This site on a serine hydrolase from Conchiformibius steedae mixes two kinds of chemistry. Its helices and N-terminal loop carry nonpolar and aromatic side chains, with aspartates, a glutamate and polar groups close beside them. A binder has to cover the greasy surface while leaving those polar neighbours either a partner or access to water.

Target sequence: MPMFDDGATLLLLDDAAQSQEWMRLWARAYPETWYGCVDAADGLARMQEACAKSHGDLAVVAQGGAAAAVVSWWNNADWRTQQRTKAVIVCAPDDYQHCLQTVRFSCRTAWVCRADHAEIWRSDAEAAGARVLIPAPADAPQARGQWHWGMQLLAEMLDYG

The starting binder is a 119-residue nanobody: QVQLVESGGGLVQAGGSLRLSCTASGRTSSIKQMAWFRQAPGKEREFLATVYRPIVPPYYMDSVKGRFTISRDKGKNTVYLQMDSLKPEDTAVYYCTASEGYLDDYDYWGQGTQVTVSS

Predicted complex (target, then binder):
């Protein structure tokens, strides 16, 4: 048995209004990656296009305002696309949004929150089927880092046996 | 158990390049990540870079980012460390490690391979 798994396509959705260095670093480090700065207005169409150009398993990681795009995309995805998606990680936006009230993820989903904002998200995220995770300050996404804790989280979520 | 064997170390001039290899054997299906460390004389062991069993972005310490590249060969239980723009400060014994988890618990260690960078 090979020690390393076959690749998934990594879809990285950055906030067009406030993009993060760690997502760009991830995109450069991982060859099977689609990276886009999206907003709620065009995020659905751009994700649909990215999925159509990829084959095999998907992992989705989004931050900030891109969260609404992920939710819209999930609700509009067909059954095959939902089955291909093995993990969703969202770094929650600072401002609460009602986007989670109509979604139910059927894959491993993490909603990564700052401690002072976790409770505004918790009820909706858990009802949507997401785990709310609150990393310690040293493990939180950083403007200039690679976000090592996030890489460990993604690897754990993709390890389904 | 898992055995790790490093190769590729040696003497190189500053500005040069080396590629280290690490091949895992034994019960490798339990391995979740593999990493490189180094230890210079009189210094603590230093984590450098890691790759994970699933395909996710590899992680690098700032001191080697941009100069070192970790990669994997899924067909051969093998991890590589490509070291470019080498400096005398990179002189160390380089260790391959492996872990059965995704936390920083490195269960298995190779014997190490010496890298010496002359000025």
């Amino acid at each position: 048995m090979p020690m390393f798994d076959d690749g998934a396509t990594l879809l990285l959705l950055d906030d067009a209004a406030q993009s993060q260095e760690w997502m760009r670093l991830w995109a450069r480090a991982y060859p099977e990656t689609w990276y886009g700065c999206v907003d709620a207005a065009d995020g659905l169409a751009r994700m649909q296009e990215a999925c159509a150009k990829s084959h095999g398993d998907l992992a989705v990681v989004a931050q900030g305002g891109a969260a609404a795009a992920v939710v819209s995309w999930w609700n509009n995805a067909d059954w095959r696309t939902q089955q291909r998606t093995k993990a969703v990680i969202v770094c929650a936006p600072d401002d609460y949004q009602h986007c989670l009230q109509t979604v139910r993820f059927s894959c491993r989903t993490a909603w990564v929150c700052r401690a002072d904002h976790a409770e505004i998200w918790r009820s909706d995220a858990e009802a949507a089927g997401a785990r709310v995770l609150i990393p310690a300050p040293a493990d939180a996404p950083q403007a200039r880092g690679q976000w090592h804790w996030g890489m460990q989280l993604l690897a754990e979520m993709l390890d389904y046996g | 158990q898992v055995q790790l064997v490093e190769s590729g170390g040696g003497l190189v001039q500053a500005g040069g390049s080396l590629r280290l290899s690490c091949t895992a054997s034994g019960r490798t299906s339990s391995i979740k990540q593999m990493a490189w460390f180094r230890q210079a004389p009189g210094k603590e062991r230093e984590f450098l870079a890691t790759v994970y069993r699933p395909i996710v972005p590899p992680y690098y310490m700032d001191s080697v980012k941009g100069r070192f590249t970790i990669s994997r060969d899924k067909g051969k239980n093998t991890v590589y460390l490509q070291m470019d723009s080498l400096k005398p400060e990179d002189t160390a014994v380089y260790y391959c490690t492996a872990s059965e988890g995704y936390l920083d618990d490195y269960d298995y260690w190779g014997q190490g391979t010496q890298v010496t960078v002359s000025s």

Numbering runs sequentially along each chain and follows no antibody scheme. All structures and outcomes here come from computation, and none is an experimental measurement. Each mutant is built on, and compared with, the best design up to that point, called the working design.

## Reshaping CDR2

The first mutant is R53K+I55L+P57M. In CDR2, R53 forms a salt bridge with the target's D5 and hydrogen bonds to the backbone of its P2 and M3. I55 lies against target D6, G7 and Y30, and P57 against L10, W26 and Y30.

The combination is predicted to strengthen binding and becomes the working design. K53 keeps the salt bridge but gives up the bonds to P2 and M3. L55 now meets target Y30, L154 and A155, while M57 spreads over W26, A29, Y30 and M151. Better nonpolar packing against the helices is a plausible reason, though this mutant cannot apportion the credit.

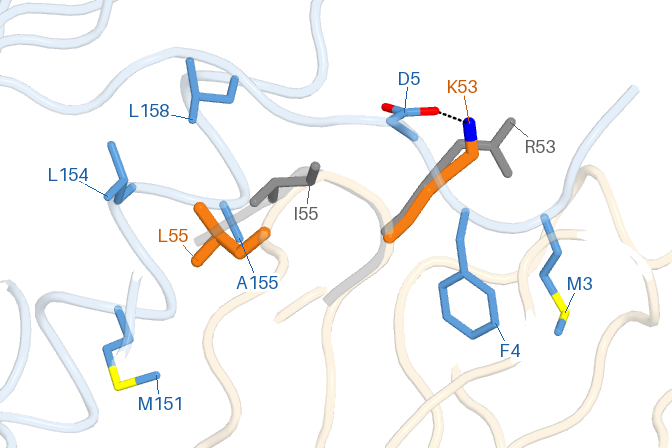
I55L and R53K near target M3, D5, L154 and A155, with old side chains in gray, new ones in orange and target residues in blue. Only one of the repeated predictions is pictured each time, with dashes for its possible hydrogen bonds; the discussion ignores those that don't recur across predictions.

## An aromatic ring in CDR3

L103F changes a CDR3 leucine that only grazes the target's Q152.

Binding is predicted to strengthen greatly, and the edit is carried forward. F103 rests on target W149, Q152, L153 and E156. Its broad, flat ring probably covers a stretch of helix that leucine leaves exposed.

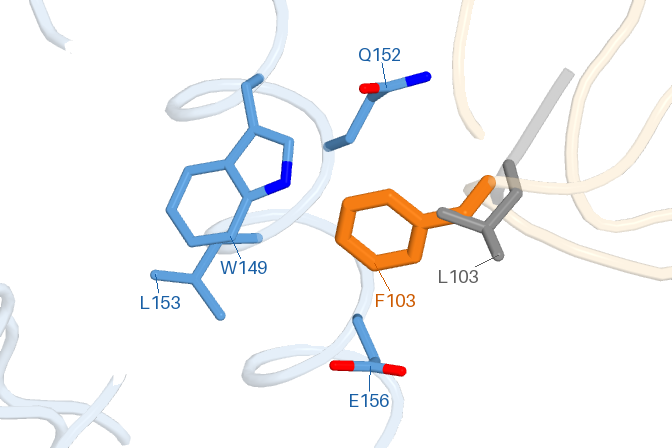
L103F beside target W149, Q152, L153 and E156.

## Isoleucine at 103

F103I replaces that ring, and its fit against target W149, Q152, L153 and E156, with a branched aliphatic side chain.

This is predicted to weaken binding sharply, so F103 stays. Like the original leucine, I103 merely brushes Q152, and the binder's F47 also loses contact with target H148. Being hydrophobic is apparently not enough here without the reach and shape of a ring.

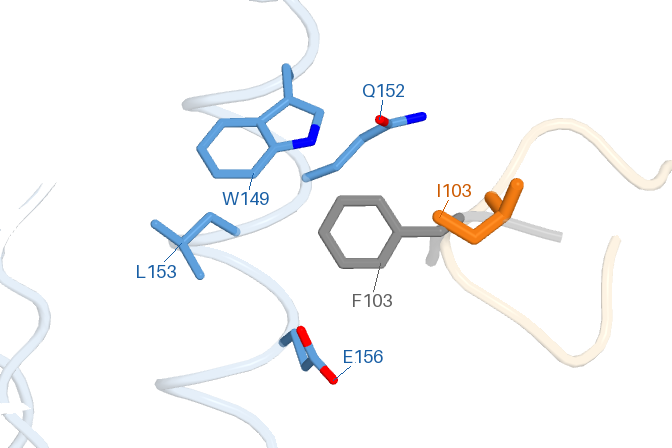
F103I with target W149, Q152, L153 and E156.

## A charge in CDR1

S29D puts an acid in place of a CDR1 serine that has no stable contact with the target.

Predicted binding is essentially unchanged, and the edit is not kept. D29 finds no lasting partner either, which probably explains why the charge matters so little.

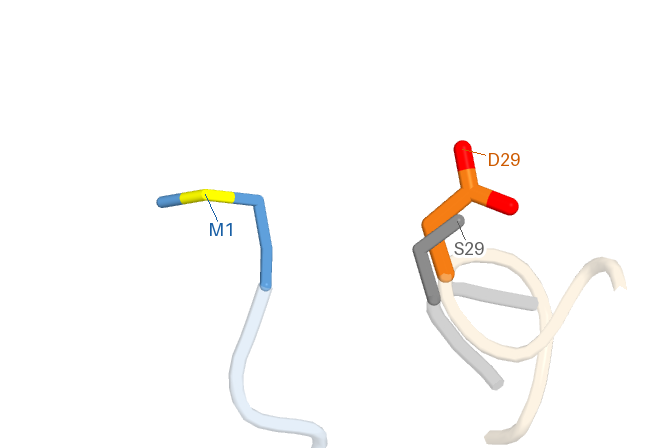
S29D shown with target M1.

## Smaller side chains across the CDRs

M34V+Y59L+Y102N alters a residue in each CDR. M34 touches the target's M3, and Y59 lies on its Q146, H148 and M151. Y102 covers target A155, E156 and D159, hydrogen bonding to D159 and, through its backbone, to Q152.

The mutant is predicted to weaken binding severely and is dropped. It yields no reliable pose, so its contacts cannot be described. Trimming several separate contact points may remove too much support, but no single edit can be blamed.

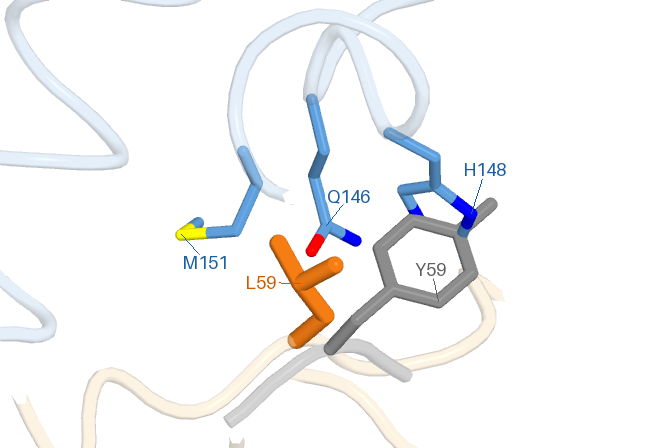
Y59L shown with target Q146, H148 and M151.

## Positions 58, 59 and 102

P58T+Y59P+Y102W changes the same tyrosines, one on target Q146, H148 and M151 and the other on A155, E156 and D159. It also replaces P58, whose backbone hydrogen bonds to target Q146.

A large weakening of binding is predicted, and the working design stands. T58 and P59 make only glancing contacts. W102 keeps the tyrosine's packing and backbone bond but loses the hydrogen bond to D159. The damage could come from CDR2, from the missing hydroxyl or from both.

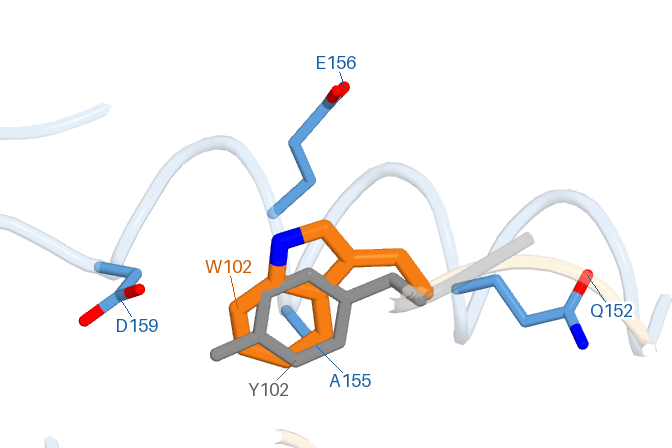
Y102W against target Q152, A155, E156 and D159.

## Aspartate at 59

Y59D, made alone, removes the CDR2 ring that lies on target Q146, H148 and M151.

It is predicted to weaken binding and is not adopted. D59 hydrogen bonds to Q146 and H148 and still touches M151, but the binder's Y52 loses its own bond to H148, and L55 comes off M151. The new bonds probably do not repay the loss of aromatic surface and the cost of stripping water from a carboxylate.

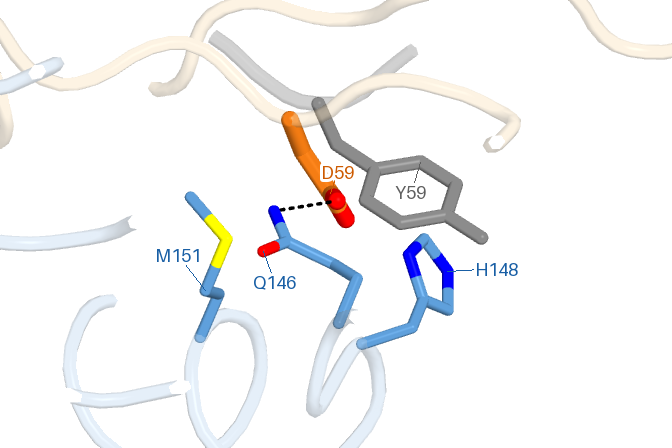
Y59D next to target Q146, H148 and M151.

## Isoleucine at 58

P58I replaces the CDR2 proline whose contribution is a backbone hydrogen bond to target Q146.

Here binding is predicted to weaken, and proline is retained. I58 loses that bond and only skims target A29, Q146 and M151. Nearby, the binder's L55 and V56 slip off target M151 and Y30, respectively. Proline may therefore hold the loop in shape, a reading that also fits the lost bond with T58.

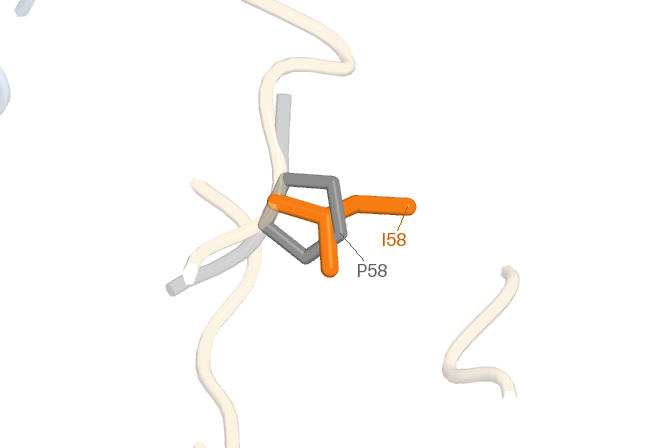
P58I, with no target residue near enough to be drawn.

## Branching at 55

L55I restores the starting residue where leucine now meets target Y30, M151, L154 and A155.

The reversion is predicted to weaken binding, so L55 remains. I55 keeps Y30, L154 and A155 but misses M151. The two side chains are isomers, which points to shape: leucine branches farther from the backbone and seems to fit this surface better.

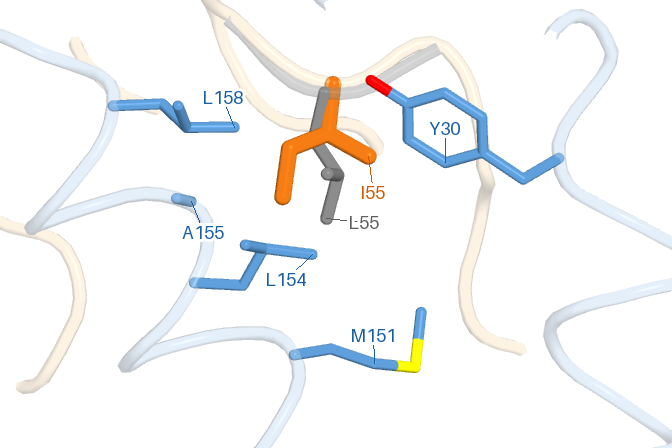
L55I among target Y30, M151, L154, A155 and L158.

## Positions 29, 53 and 103

In S29A+K53H+F103W, the serine being replaced has no regular partner. K53 touches target M3 and holds D5 through a salt bridge and a backbone hydrogen bond, while F103 sits on W149, Q152, L153 and E156.

Together the edits are predicted to weaken binding substantially, and none is kept. A29 stays out of contact, and W103 retains the phenylalanine's partners while adding a hydrogen bond to E156. H53, shorter and mostly uncharged, loses D5, and the binder's A24, T28 and V51 release target M3 and F4. That makes K53H the likeliest cause, although it is not tested alone.

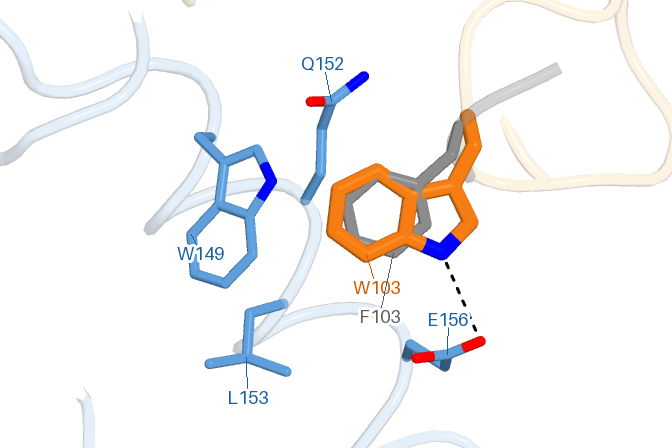
F103W with target W149, Q152, L153 and E156.

## Positions 28, 34 and 52

T28M+M34W+Y52S enlarges two CDR1 residues that touch the target's M3. It also shortens Y52 in CDR2, which hydrogen bonds to target H148 and lies against M151, Q152 and A155.

The predicted result is much weaker binding, so the mutant is set aside. Neither M28 nor W34 holds a contact, and S52 hardly reaches A155. The binder's A24, I31 and V51 also lose target M3 and F4. Tryptophan may crowd the space around M3 while serine leaves a gap at the helix, but these effects cannot be separated.

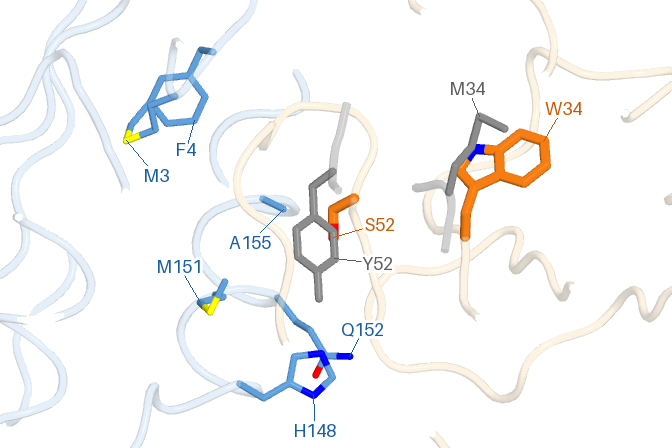
Y52S and M34W near target M3, F4, H148, M151, Q152 and A155.

## Proline at 56

V56P changes a CDR2 valine that rests on the target's Y30 and P31.

This edit is predicted to strengthen binding and joins the working design. P56 touches the same residues, so the contacts do not explain the gain. One possibility is that proline restricts the backbone to a shape that already suits the target.

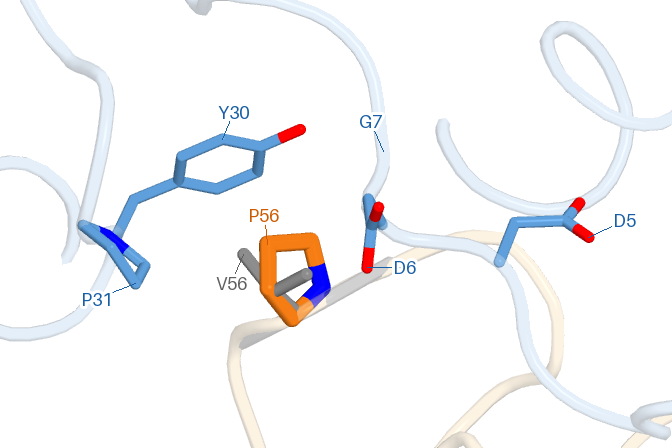
V56P near target D5, D6, G7, Y30 and P31.

## Glycines and a tyrosine

P54G+P56G+F103Y removes the prolines that sit on target A155 and L158 (P54) and on Y30 and P31 (P56). It also adds a hydroxyl to the ring covering target W149, Q152, L153 and E156.

The set is predicted to weaken binding and goes no further. Both glycines make only faint contact, while Y103 gains a hydrogen bond to E156 and loses L153. A looser, less well packed CDR2 is a reasonable explanation, but the tyrosine's share is unknown.

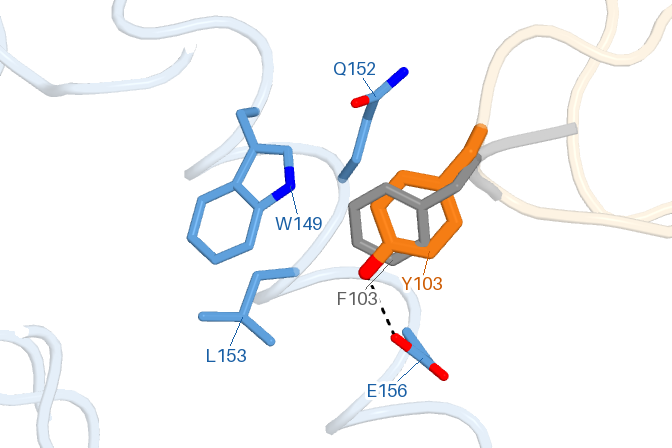
F103Y beside target W149, Q152, L153 and E156.

## Glutamine at 28

Next comes T28Q, at a CDR1 threonine that by now only brushes the target's M3.

It leaves predicted binding about where it was, and T28 stays. Q28 touches M3 just as lightly, suggesting that this position lies at the fringe of the interface.

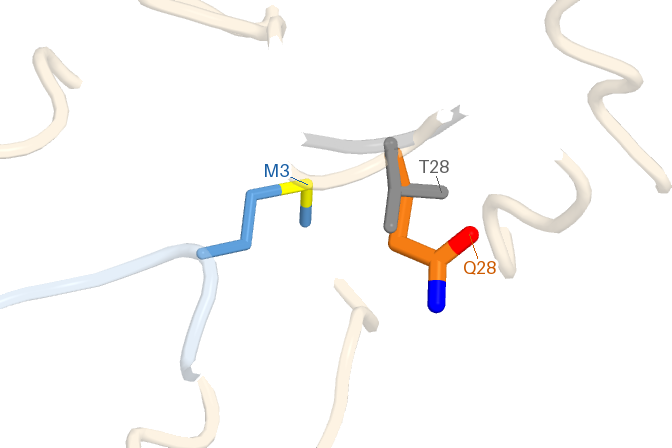
T28Q near target M3.

## Positions 50, 54 and 56

T50A+P54L+P56N falls entirely in CDR2. T50 has slight contact with target H148, P54 rests on A155 and L158, and P56 on Y30 and P31.

Binding is predicted to weaken, and the working design is unchanged. A50 has no lasting contact, and N56 keeps only P31. L54 trades A155 for target D5 and D159, keeps L158 and adds a backbone hydrogen bond to G7. As with the glycines, losing both prolines may cost the loop its preferred shape, though their individual roles are not resolved.

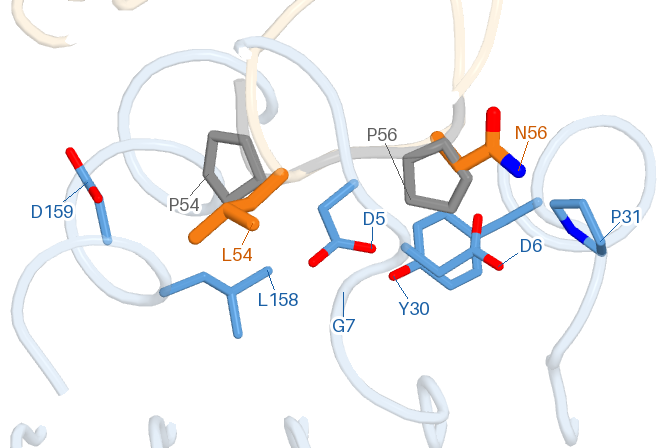
P54L and P56N with target D5, G7, Y30, P31, L158 and D159.

## What the target wants

The best design overall carries R53K+I55L+V56P+P57M+L103F. Its interface is modelled with confidence, and it is predicted to bind far more strongly than the start.

Final sequence: QVQLVESGGGLVQAGGSLRLSCTASGRTSSIKQMAWFRQAPGKEREFLATVYKPLPMPYYMDSVKGRFTISRDKGKNTVYLQMDSLKPEDTAVYYCTASEGYFDDYDYWGQGTQVTVSS

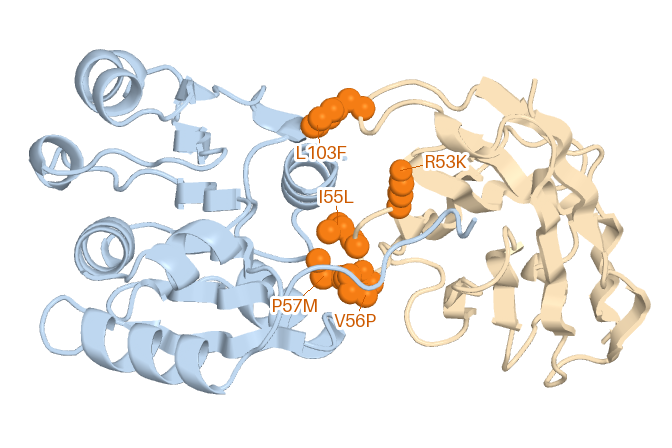
The whole final complex, with the target in pale blue, the binder in pale orange and side chains that differ from the start as orange spheres.

The predictions favor an aromatic ring at binder position 103, over target W149, Q152, L153 and E156. Phenylalanine is the best supported choice, since tryptophan and tyrosine appear only alongside other edits. In CDR2, they favor leucine at 55, proline at 56 and 58, and tyrosine over aspartate at 59. M57, which covers target W26, A29, Y30 and M151, and P54 are worth retaining on less direct evidence.

Other contacts look important but are likewise never tested singly. The binder's Y52 and Y102 combine packing with hydrogen bonds to target H148 and D159, respectively. Its M34, V51 and nearby framework residues enclose target M3 and F4. Position 53 seems suited to a long, positive side chain: in the final model, K53 bonds to the backbone of target D5 and forms its salt bridge with D159.

The predictions argue against leucine or isoleucine at 103, isoleucine at 55 or 58, and giving up a well packed ring for extra hydrogen bonds. They also discourage removing several CDR2 prolines or interface tyrosines at once. The single edits at 28 and 29 make little difference, so effort is better spent on the fit of CDR2 and CDR3 against the helices.